Q: The target is an IraD/Gp25-like domain-containing protein from Tessaracoccus, and the binder is a nanobody, with each chain numbered sequentially.

Target: MSIVSRPAPAQPVRAPRQALSLAGAVVETILGRRPLHQLRPHLSGHAFLSLARYVEDPHLRRAAIRRVRSQMPTERAVEASVTLDLDGRALTCVLRLDVRRGAWRCTHLTVLTPLGAVAA

Starting design: QLQLVESGGGLVQPGGSLRLSCEASGFTVSTNIMAWYRQAPGKQRELVAFILTRGTAYYADSVKGRFTISRDNAKNTVYLQMNSLRPEDTAIYYCAKLGTRGLIVLELYWGKGTPVTVSS

Co-folded model of the target and the binder:
């Protein structure tokens, strides 16, 4: 008699192309490579306000993408982490994307600096 | 000290208009991203509109075409012109200033709110 089955972990599941394209478009917008207004239908209101804040910061335009990671905590969600290099410092752009009725939207966006790693 | 004082709310019939005002002290509205949020009873506070430091405005889909955010820098005041009001616009309306703290933290400073009731 087999043990009561439980669902296998959802791994490794690659993020859908649509979600990764949106994550890329958001980062391109932060870097000044895409106009802010193009993103409006693809982010929640609060996430779009966060994006607008980062777009108004001219320092971020100098950043370079170093690494992109993503995972799917559920089949309807993507968490993406984009490492940016800005003047020798590492910044992490964290995105949450969710799908509803076949349309992906970015619902959370934050740019982080590692605490403790910057302690001088 | 930083203060945001909303005014102009009240009772209005569907299809009517109201103009909300947000008088700021302790900071300059023209050099900050300013926003309007609203909270209906039993619901979470939601973004209605915001205006960038350069003057470009953005709106939630539910109010686009009916509401206009603007500012009067001489009076240090932000406005929300609300036309074609509907019962679903009934809420307490809050003015918000985005705080800036380096690249990372999105902080919101709130006023006390001004109630708007659109009764059919």
């Amino acid at each position: 008699m087999s043990i009561v089955s439980r669902p296998a972990p959802a791994q490794p599941v690659r993020a859908p192309r649509q979600a990764l394209s949106l994550a890329g478009a958001v980062v391109e917008t932060i870097l000044g490579r895409r106009p802010l207004h193009q993103l409006r239908p693809h982010l929640s209101g609060h996430a779009f306000l966060s994006l607008a804040r980062y777009v108004e910061d001219p320092h971020l335009r100098r950043a370079a993408i170093r690494r992109v990671r993503s995972q799917m905590p559920t089949e309807r969600a993507v968490e993406a982490s984009v490492t940016l290099d800005l003047d020798g410092r590492a910044l992490t752009c964290v995105l949450r994307l969710d799908v509803r009725r076949g349309a992906w939207r970015c619902t959370h966006l934050t740019v982080l600096t590692p605490l403790g790693a910057v302690a001088a | 000290q930083l203060q945001l004082v909303e005014s102009g709310g009240g009772l209005v019939q569907p299809g009517g208009s109201l103009r909300l005002s947000c008088e700021a002290s302790g900071f300059t509205v023209s050099t900050n991203i300013m926003a309007w949020y609203r909270q209906a009873p039993g619901k979470q506070r939601e973004l209605v509109a915001f205006i960038l430091t350069r003057g470009t405005a953005y709106y939630a889909d539910s109010v686009k075409g009916r509401f206009t955010i603007s500012r009067d820098n001489a009076k240090n005041t932000v406005y929300l012109q609300m036309n074609s009001l509907r019962p679903e616009d009934t809420a307490i309306y809050y003015c918000a200033k985005l705080g800036t703290r380096g690249l990372i933290v999105l902080e919101l400073y709130w006023g006390k709110g001004t109630p708007v009731t659109v009764s059919s």

How does this design sit?

A: It lies mainly against a helical stretch of the target. Binder Tyr37, Leu47, Phe50 and Leu98 gather around target Leu49, while binder Ile33, Leu52 and Thr53 meet target Glu56. Binder Tyr58 rests on target Leu36, His37 and Phe48, and CDR3 reaches target Arg53 and Leu112. All structures and binding effects here are computed by a model, not measured.

Q: What does Leu52→Arg + Leu108→Gln in the binder do?

A: Predicted affinity is about the same, so the start remains the incumbent, the best design so far. Arg52 in CDR2 turns a packing contact with target Glu56 into a salt bridge and reaches target Leu36. Binder position 108 grazes target Arg53 instead of His46. The pose shifts, adding contacts but costing binder Thr53 its backbone hydrogen bond to target Glu56, so gains and losses may cancel.

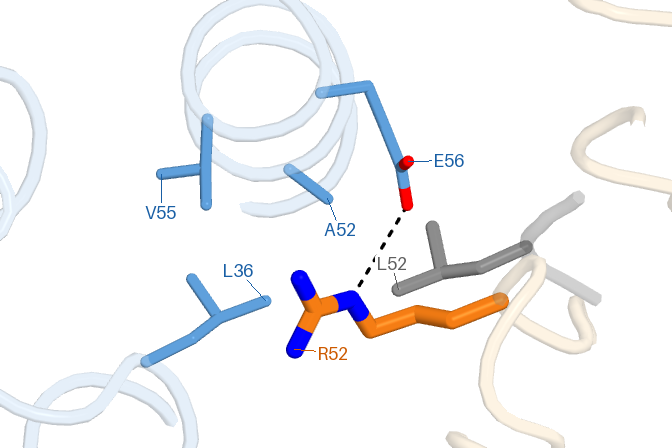
Leu52→Arg, with the old side chain gray, the new one orange, and target Leu36, Ala52, Val55 and Glu56 blue. Only one of the repeated predictions is pictured each time, with dashes for its possible hydrogen bonds; the discussion ignores those that don't recur across predictions.

Q: And Leu98→Phe, in CDR3?

A: Predicted affinity decreases. The leucine lies against target Leu49, whereas the variant cannot be placed reliably. There may be too little room for a rigid aromatic ring.

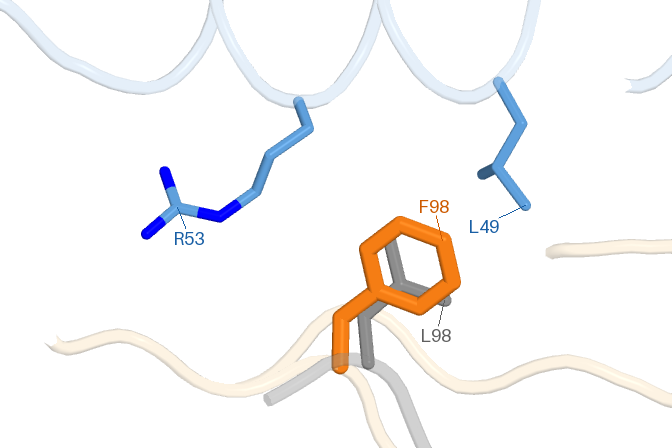
Leu98→Phe with target Leu49 and Arg53.

Q: What about Gly102→Ile, further along that loop?

A: The predicted effect is neutral, and the change is not kept. Glycine's backbone hydrogen bond to target Arg53 gives way to packing against target Asp57, perhaps an even trade. Binder Leu98 also gains contact with target Arg53, and binder Arg54 no longer sits near the like charge of target Arg61.

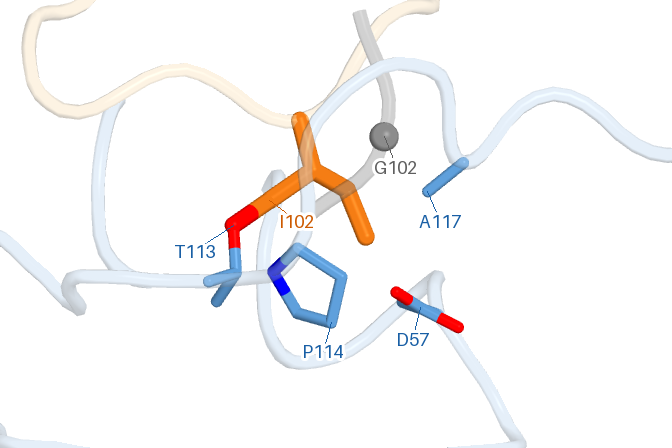
Gly102→Ile with target Asp57, Thr113 and Pro114.

Q: How does Ile33→Glu in CDR1 fare?

A: It gives a poorer predicted binder, with no dependable pose. Isoleucine rests against target Arg53 and Glu56. Glutamate could in principle pair with the arginine, but burying a charge beside another acid probably costs more.

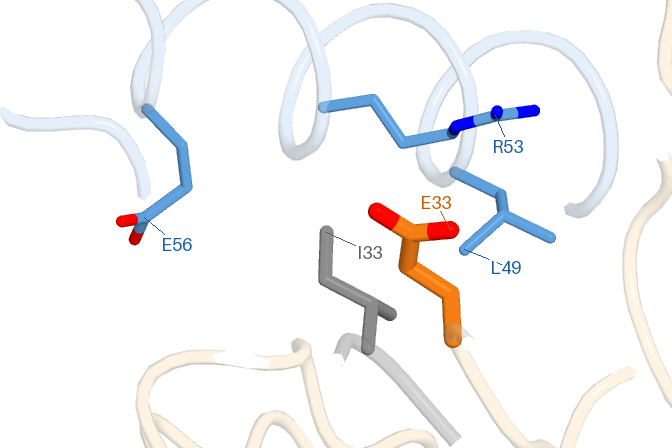
Ile33→Glu with target Leu49, Arg53 and Glu56.

Q: What comes of Ile33→Arg + Phe50→Gln + Ile104→Glu?

A: The predicted effect is negative. Three hydrophobic side chains become polar, including Phe50, which covers target Phe48, Leu49 and Ala52, and Ile104, which touches target Leu112. Lost nonpolar packing is a plausible cause, but the pose is uncertain and no single change can be blamed.

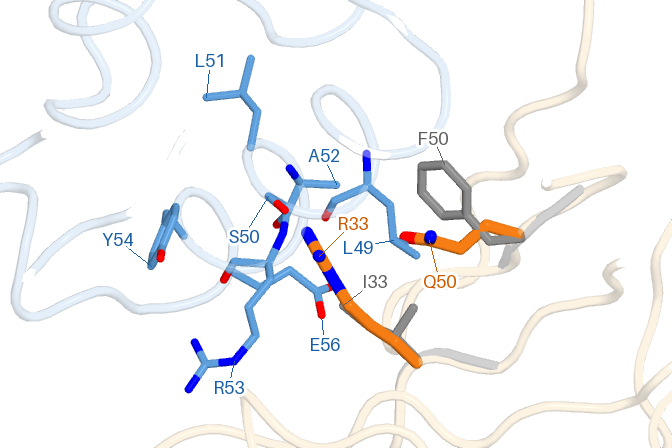
Ile33→Arg + Phe50→Gln laid onto the earlier design's pose, with target Leu49, Ala52, Arg53 and Glu56.

Q: And Tyr58→Asn + Leu98→Ile + Leu106→His?

A: This variant is inferior by the score, and its placement is unresolved. Asparagine is probably too small and polar to cover target Leu36, His37 and Phe48 as tyrosine does. The other changes reshape a contact with target Leu49 and replace a leucine that skims target His46, Ser50 and Arg53, so they may contribute.

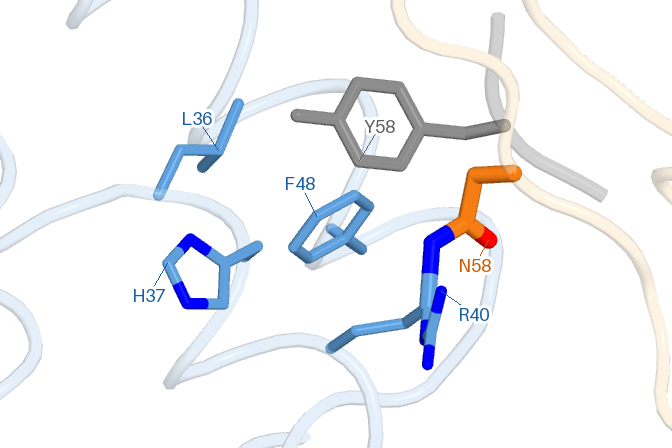
Tyr58→Asn with target Leu36, His37, Arg40 and Phe48.

Q: What happens with Ile33→Leu + Phe50→Trp + Leu98→Glu?

A: Predicted affinity falls. All three original residues press against the target helix, and no clear pose emerges without them. Tryptophan may crowd that surface, and glutamate would bring a charge to hydrophobic target Leu49.

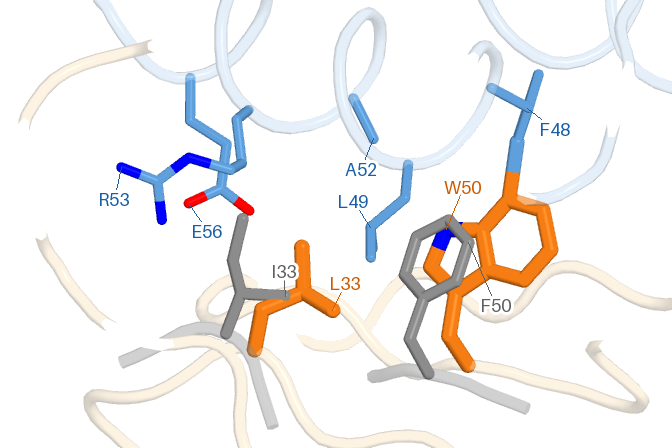
Ile33→Leu + Phe50→Trp with target Phe48, Leu49, Ala52 and Arg53.

Q: How about Arg54→Tyr + Thr100→Asp + Ile104→Leu?

A: It is a poorer predicted binder, so the start is still the incumbent. The step removes a positive charge near target Arg61, offers an acid near target Arg53 and keeps a hydrophobic residue by target Leu112. Those contacts do not explain the loss, and the variant has no trustworthy pose.

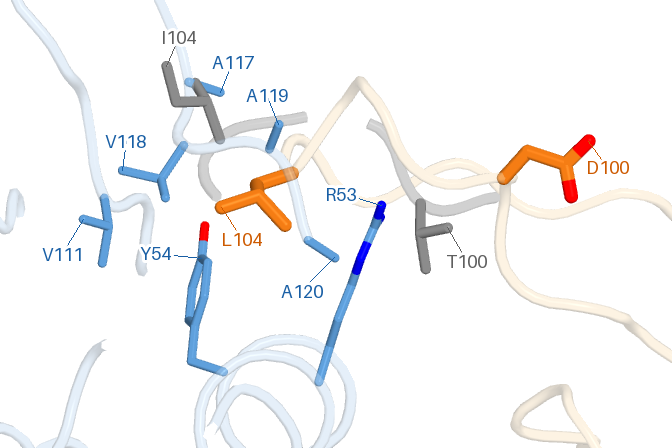
Thr100→Asp + Ile104→Leu with target Arg53, Tyr54 and Val111.

Q: What does Val105→Pro do?

A: Predicted affinity increases, and this becomes the incumbent. Valine has no consistent partner, whereas proline sits against target strand residues Thr110 and Leu112. Its ring also restricts the backbone, which may hold CDR3 in a shape that suits the strand.

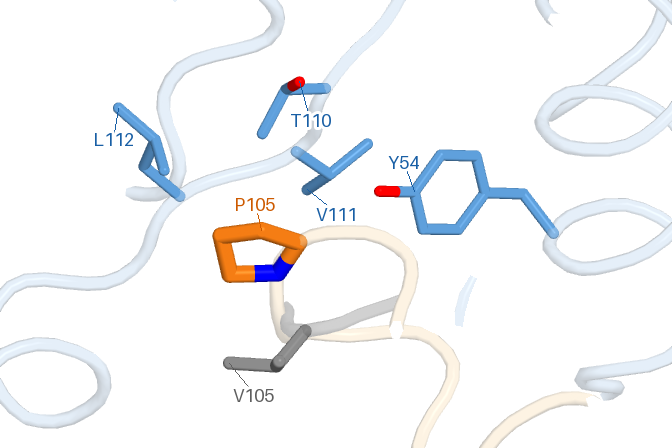
Val105→Pro with target Thr110, Val111 and Leu112.

Q: On that background, what about Gly102→Ile + Ile104→Ala?

A: The predicted effect is strongly positive, and both changes are carried forward. Beforehand, these positions only brush the target. Now Ile102 makes backbone hydrogen bonds to target Arg53 and Tyr54 and leans on Asp57. Binder Ala104 makes one to target Arg53 and pairs backbone to backbone with target Val111.

A smaller side chain at 104 may let the loop settle closer. Gly102→Ile was neutral alone, but that was without Pro105, so the credit cannot be divided.

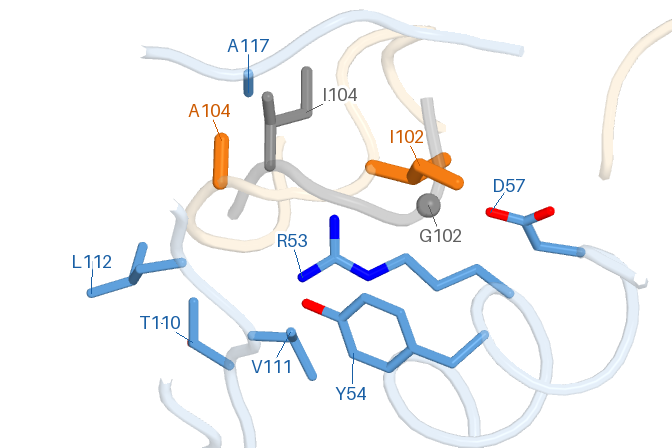
Gly102→Ile + Ile104→Ala with target Arg53, Tyr54, Asp57 and Val111.

Q: And Thr100→Ser + Leu103→Arg + Ala104→Ser?

A: Predicted affinity decreases. Binder position 100 still lacks a steady contact, and Ser104 keeps alanine's backbone bonds. Arg103 exchanges packing on target Val111 and Thr113 for a salt bridge with target Asp57, while binder Leu106 loses target Ser50. The new charge pair may not repay the lost packing.

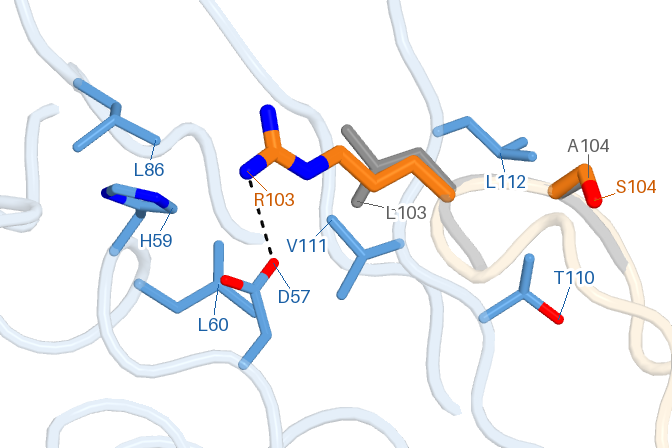
Leu103→Arg + Ala104→Ser with target Asp57, Leu60 and Val111.

Q: What is the effect of Phe50→His + Leu103→Asn + Leu106→Gly?

A: The result is far inferior by the score, with no reliable pose. In the incumbent, Phe50 and Leu106 both bear on the helix around target Leu49, and binder Leu103 covers target Val111 and Thr113. Polar or absent side chains probably weaken both patches at once.

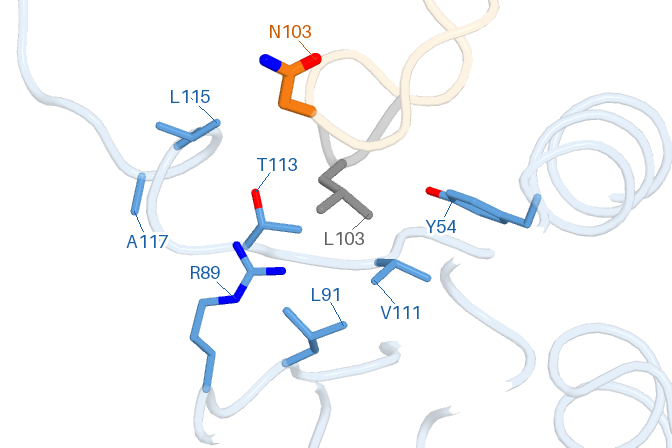
Leu103→Asn with target Tyr54, Leu91, Val111 and Thr113.

Q: How does Leu98→Pro + Leu103→Phe + Glu107→Lys compare?

A: It is a better predicted binder and becomes the incumbent. Phe103 keeps target Val111 and Thr113 and extends to Tyr54 and Leu60. Binder Pro98 only grazes target Leu49 and Arg53, where leucine packed, and position 107 remains without a stable partner. Elsewhere, binder Ile33 and Ile102 gain packing, while binder Tyr59 and Arg101 lose backbone hydrogen bonds. Fuller coverage of a hydrophobic patch by the ring is a likely explanation, though no variant isolates it.

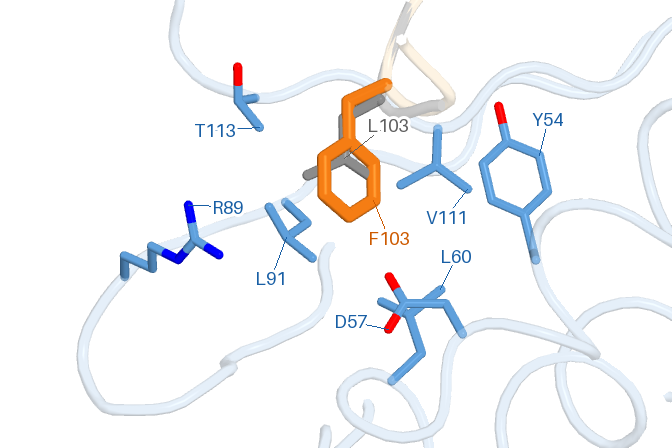
Leu103→Phe with target Tyr54, Leu60, Val111 and Thr113.

Q: What about Tyr58→Leu, in CDR2?

A: Predicted affinity is essentially unchanged, and tyrosine stays. Leucine touches the same target residues, Leu36, His37 and Phe48, suggesting that nonpolar bulk matters more here than the ring or hydroxyl.

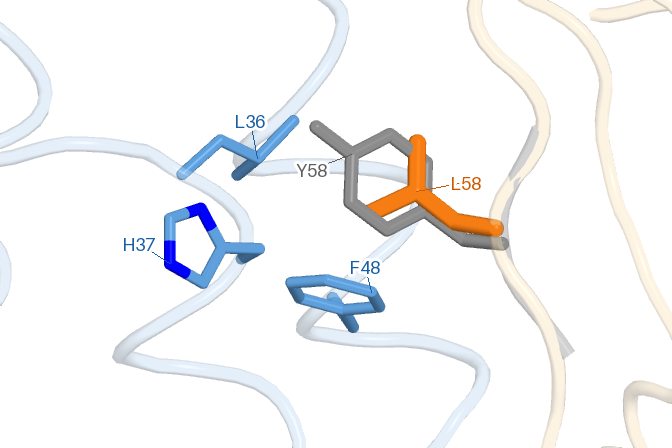
Tyr58→Leu with target Leu36, His37 and Phe48.

Q: And Leu52→Tyr + Phe103→Val + Ala104→Thr?

A: Predicted affinity decreases sharply. Val103 retains only target Thr113, and Thr104 makes its backbone bond to target Tyr54 instead of Arg53. Binder position 52 leaves target Glu56 for Leu36 and Ala52, while binder Tyr58 slides from target Leu36 and His37 toward Arg40 and Gly45. Both the uncovered hydrophobic patch and the rearranged CDR2 could be responsible.

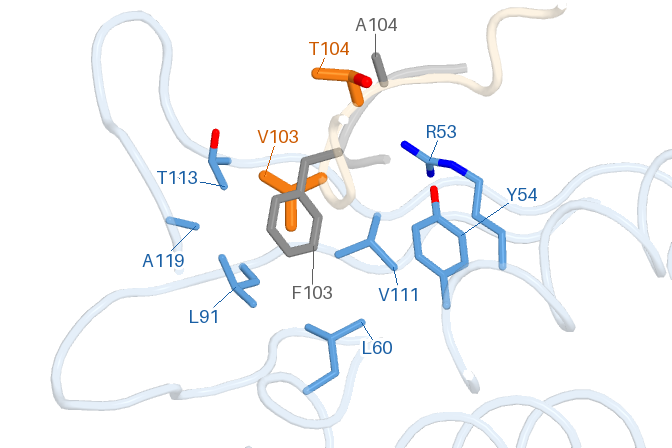
Phe103→Val + Ala104→Thr with target Arg53, Tyr54, Leu60 and Thr113.

Q: What does Arg54→Lys do?

A: It is about level by the score, so arginine stays. Lysine keeps the backbone hydrogen bond to target Glu56 and avoids the close approach to target Arg61, which suggests that this repulsion costs little.

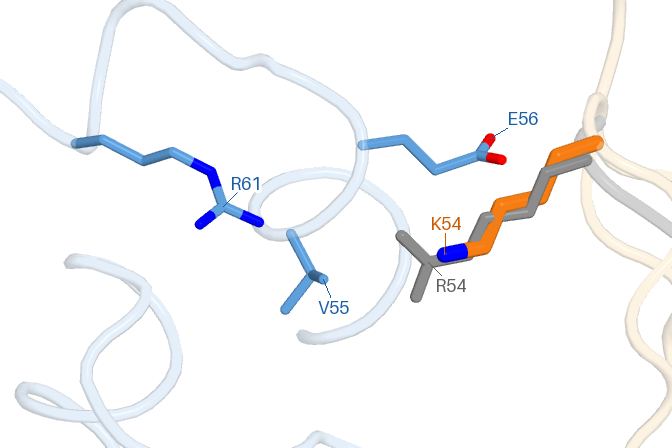
Arg54→Lys with target Val55, Glu56 and Arg61.

Q: How does Pro105→Met + Leu108→Lys fare?

A: The predicted effect is strongly negative. The incumbent rests Pro105 on target Thr110 and Leu108 on target His46, but the variant cannot be positioned with confidence. Methionine may loosen the loop, and lysine may suit the histidine contact poorly; their effects cannot be separated.

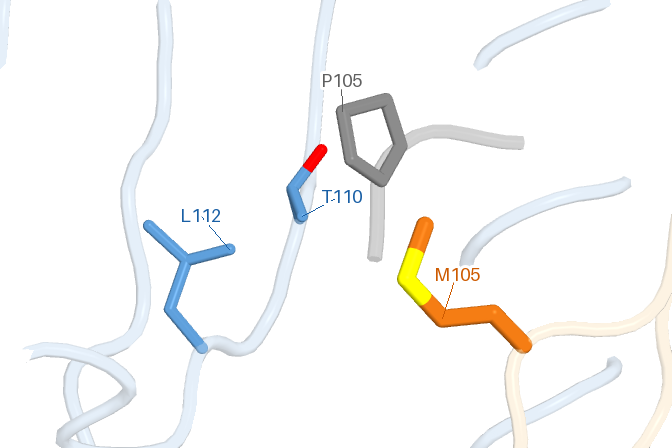
Pro105→Met laid onto the earlier design's pose, with target Thr110 and Leu112.

Q: Which design is best overall?

A: The one carrying Leu98→Pro + Gly102→Ile + Leu103→Phe + Ile104→Ala + Val105→Pro + Glu107→Lys, all in CDR3. It is a far better predicted binder than the start, and its interface is modelled with confidence.

Final design: QLQLVESGGGLVQPGGSLRLSCEASGFTVSTNIMAWYRQAPGKQRELVAFILTRGTAYYADSVKGRFTISRDNAKNTVYLQMNSLRPEDTAIYYCAKPGTRIFAPLKLYWGKGTPVTVSS

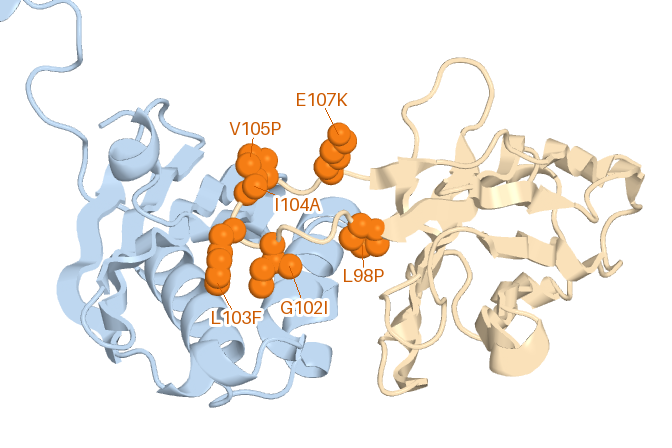
The whole final complex, with the target pale blue, the binder pale orange and side chains that differ from the start as orange spheres.

Q: What does this target want from a binder?

A: The predictions favor hydrophobic cover along the target helix from His46 to Glu56, supplied by binder Ile33, Phe50, Leu106 and Leu108. Hydrogen bonds flank that cover, from binder Tyr37 to target His46 and from binder Thr53 to target Glu56. At binder position 58, either tyrosine or leucine serves.

In CDR3, they favor Ile102 together with a small residue at 104, making backbone hydrogen bonds to target Tyr54 and Arg53. They also favor proline at 105 against the target strand, and a large hydrophobic residue at 103 spanning target Tyr54, Leu60, Val111 and Thr113.

They argue against glutamate at binder position 33 and phenylalanine at 98. With less certainty, because the changes came in groups, they also disfavor polar replacements at 50, 103 and 106. Neither step that introduces an arginine salt bridge improves predicted affinity, so close packing and backbone hydrogen bonds appear to be the features to preserve.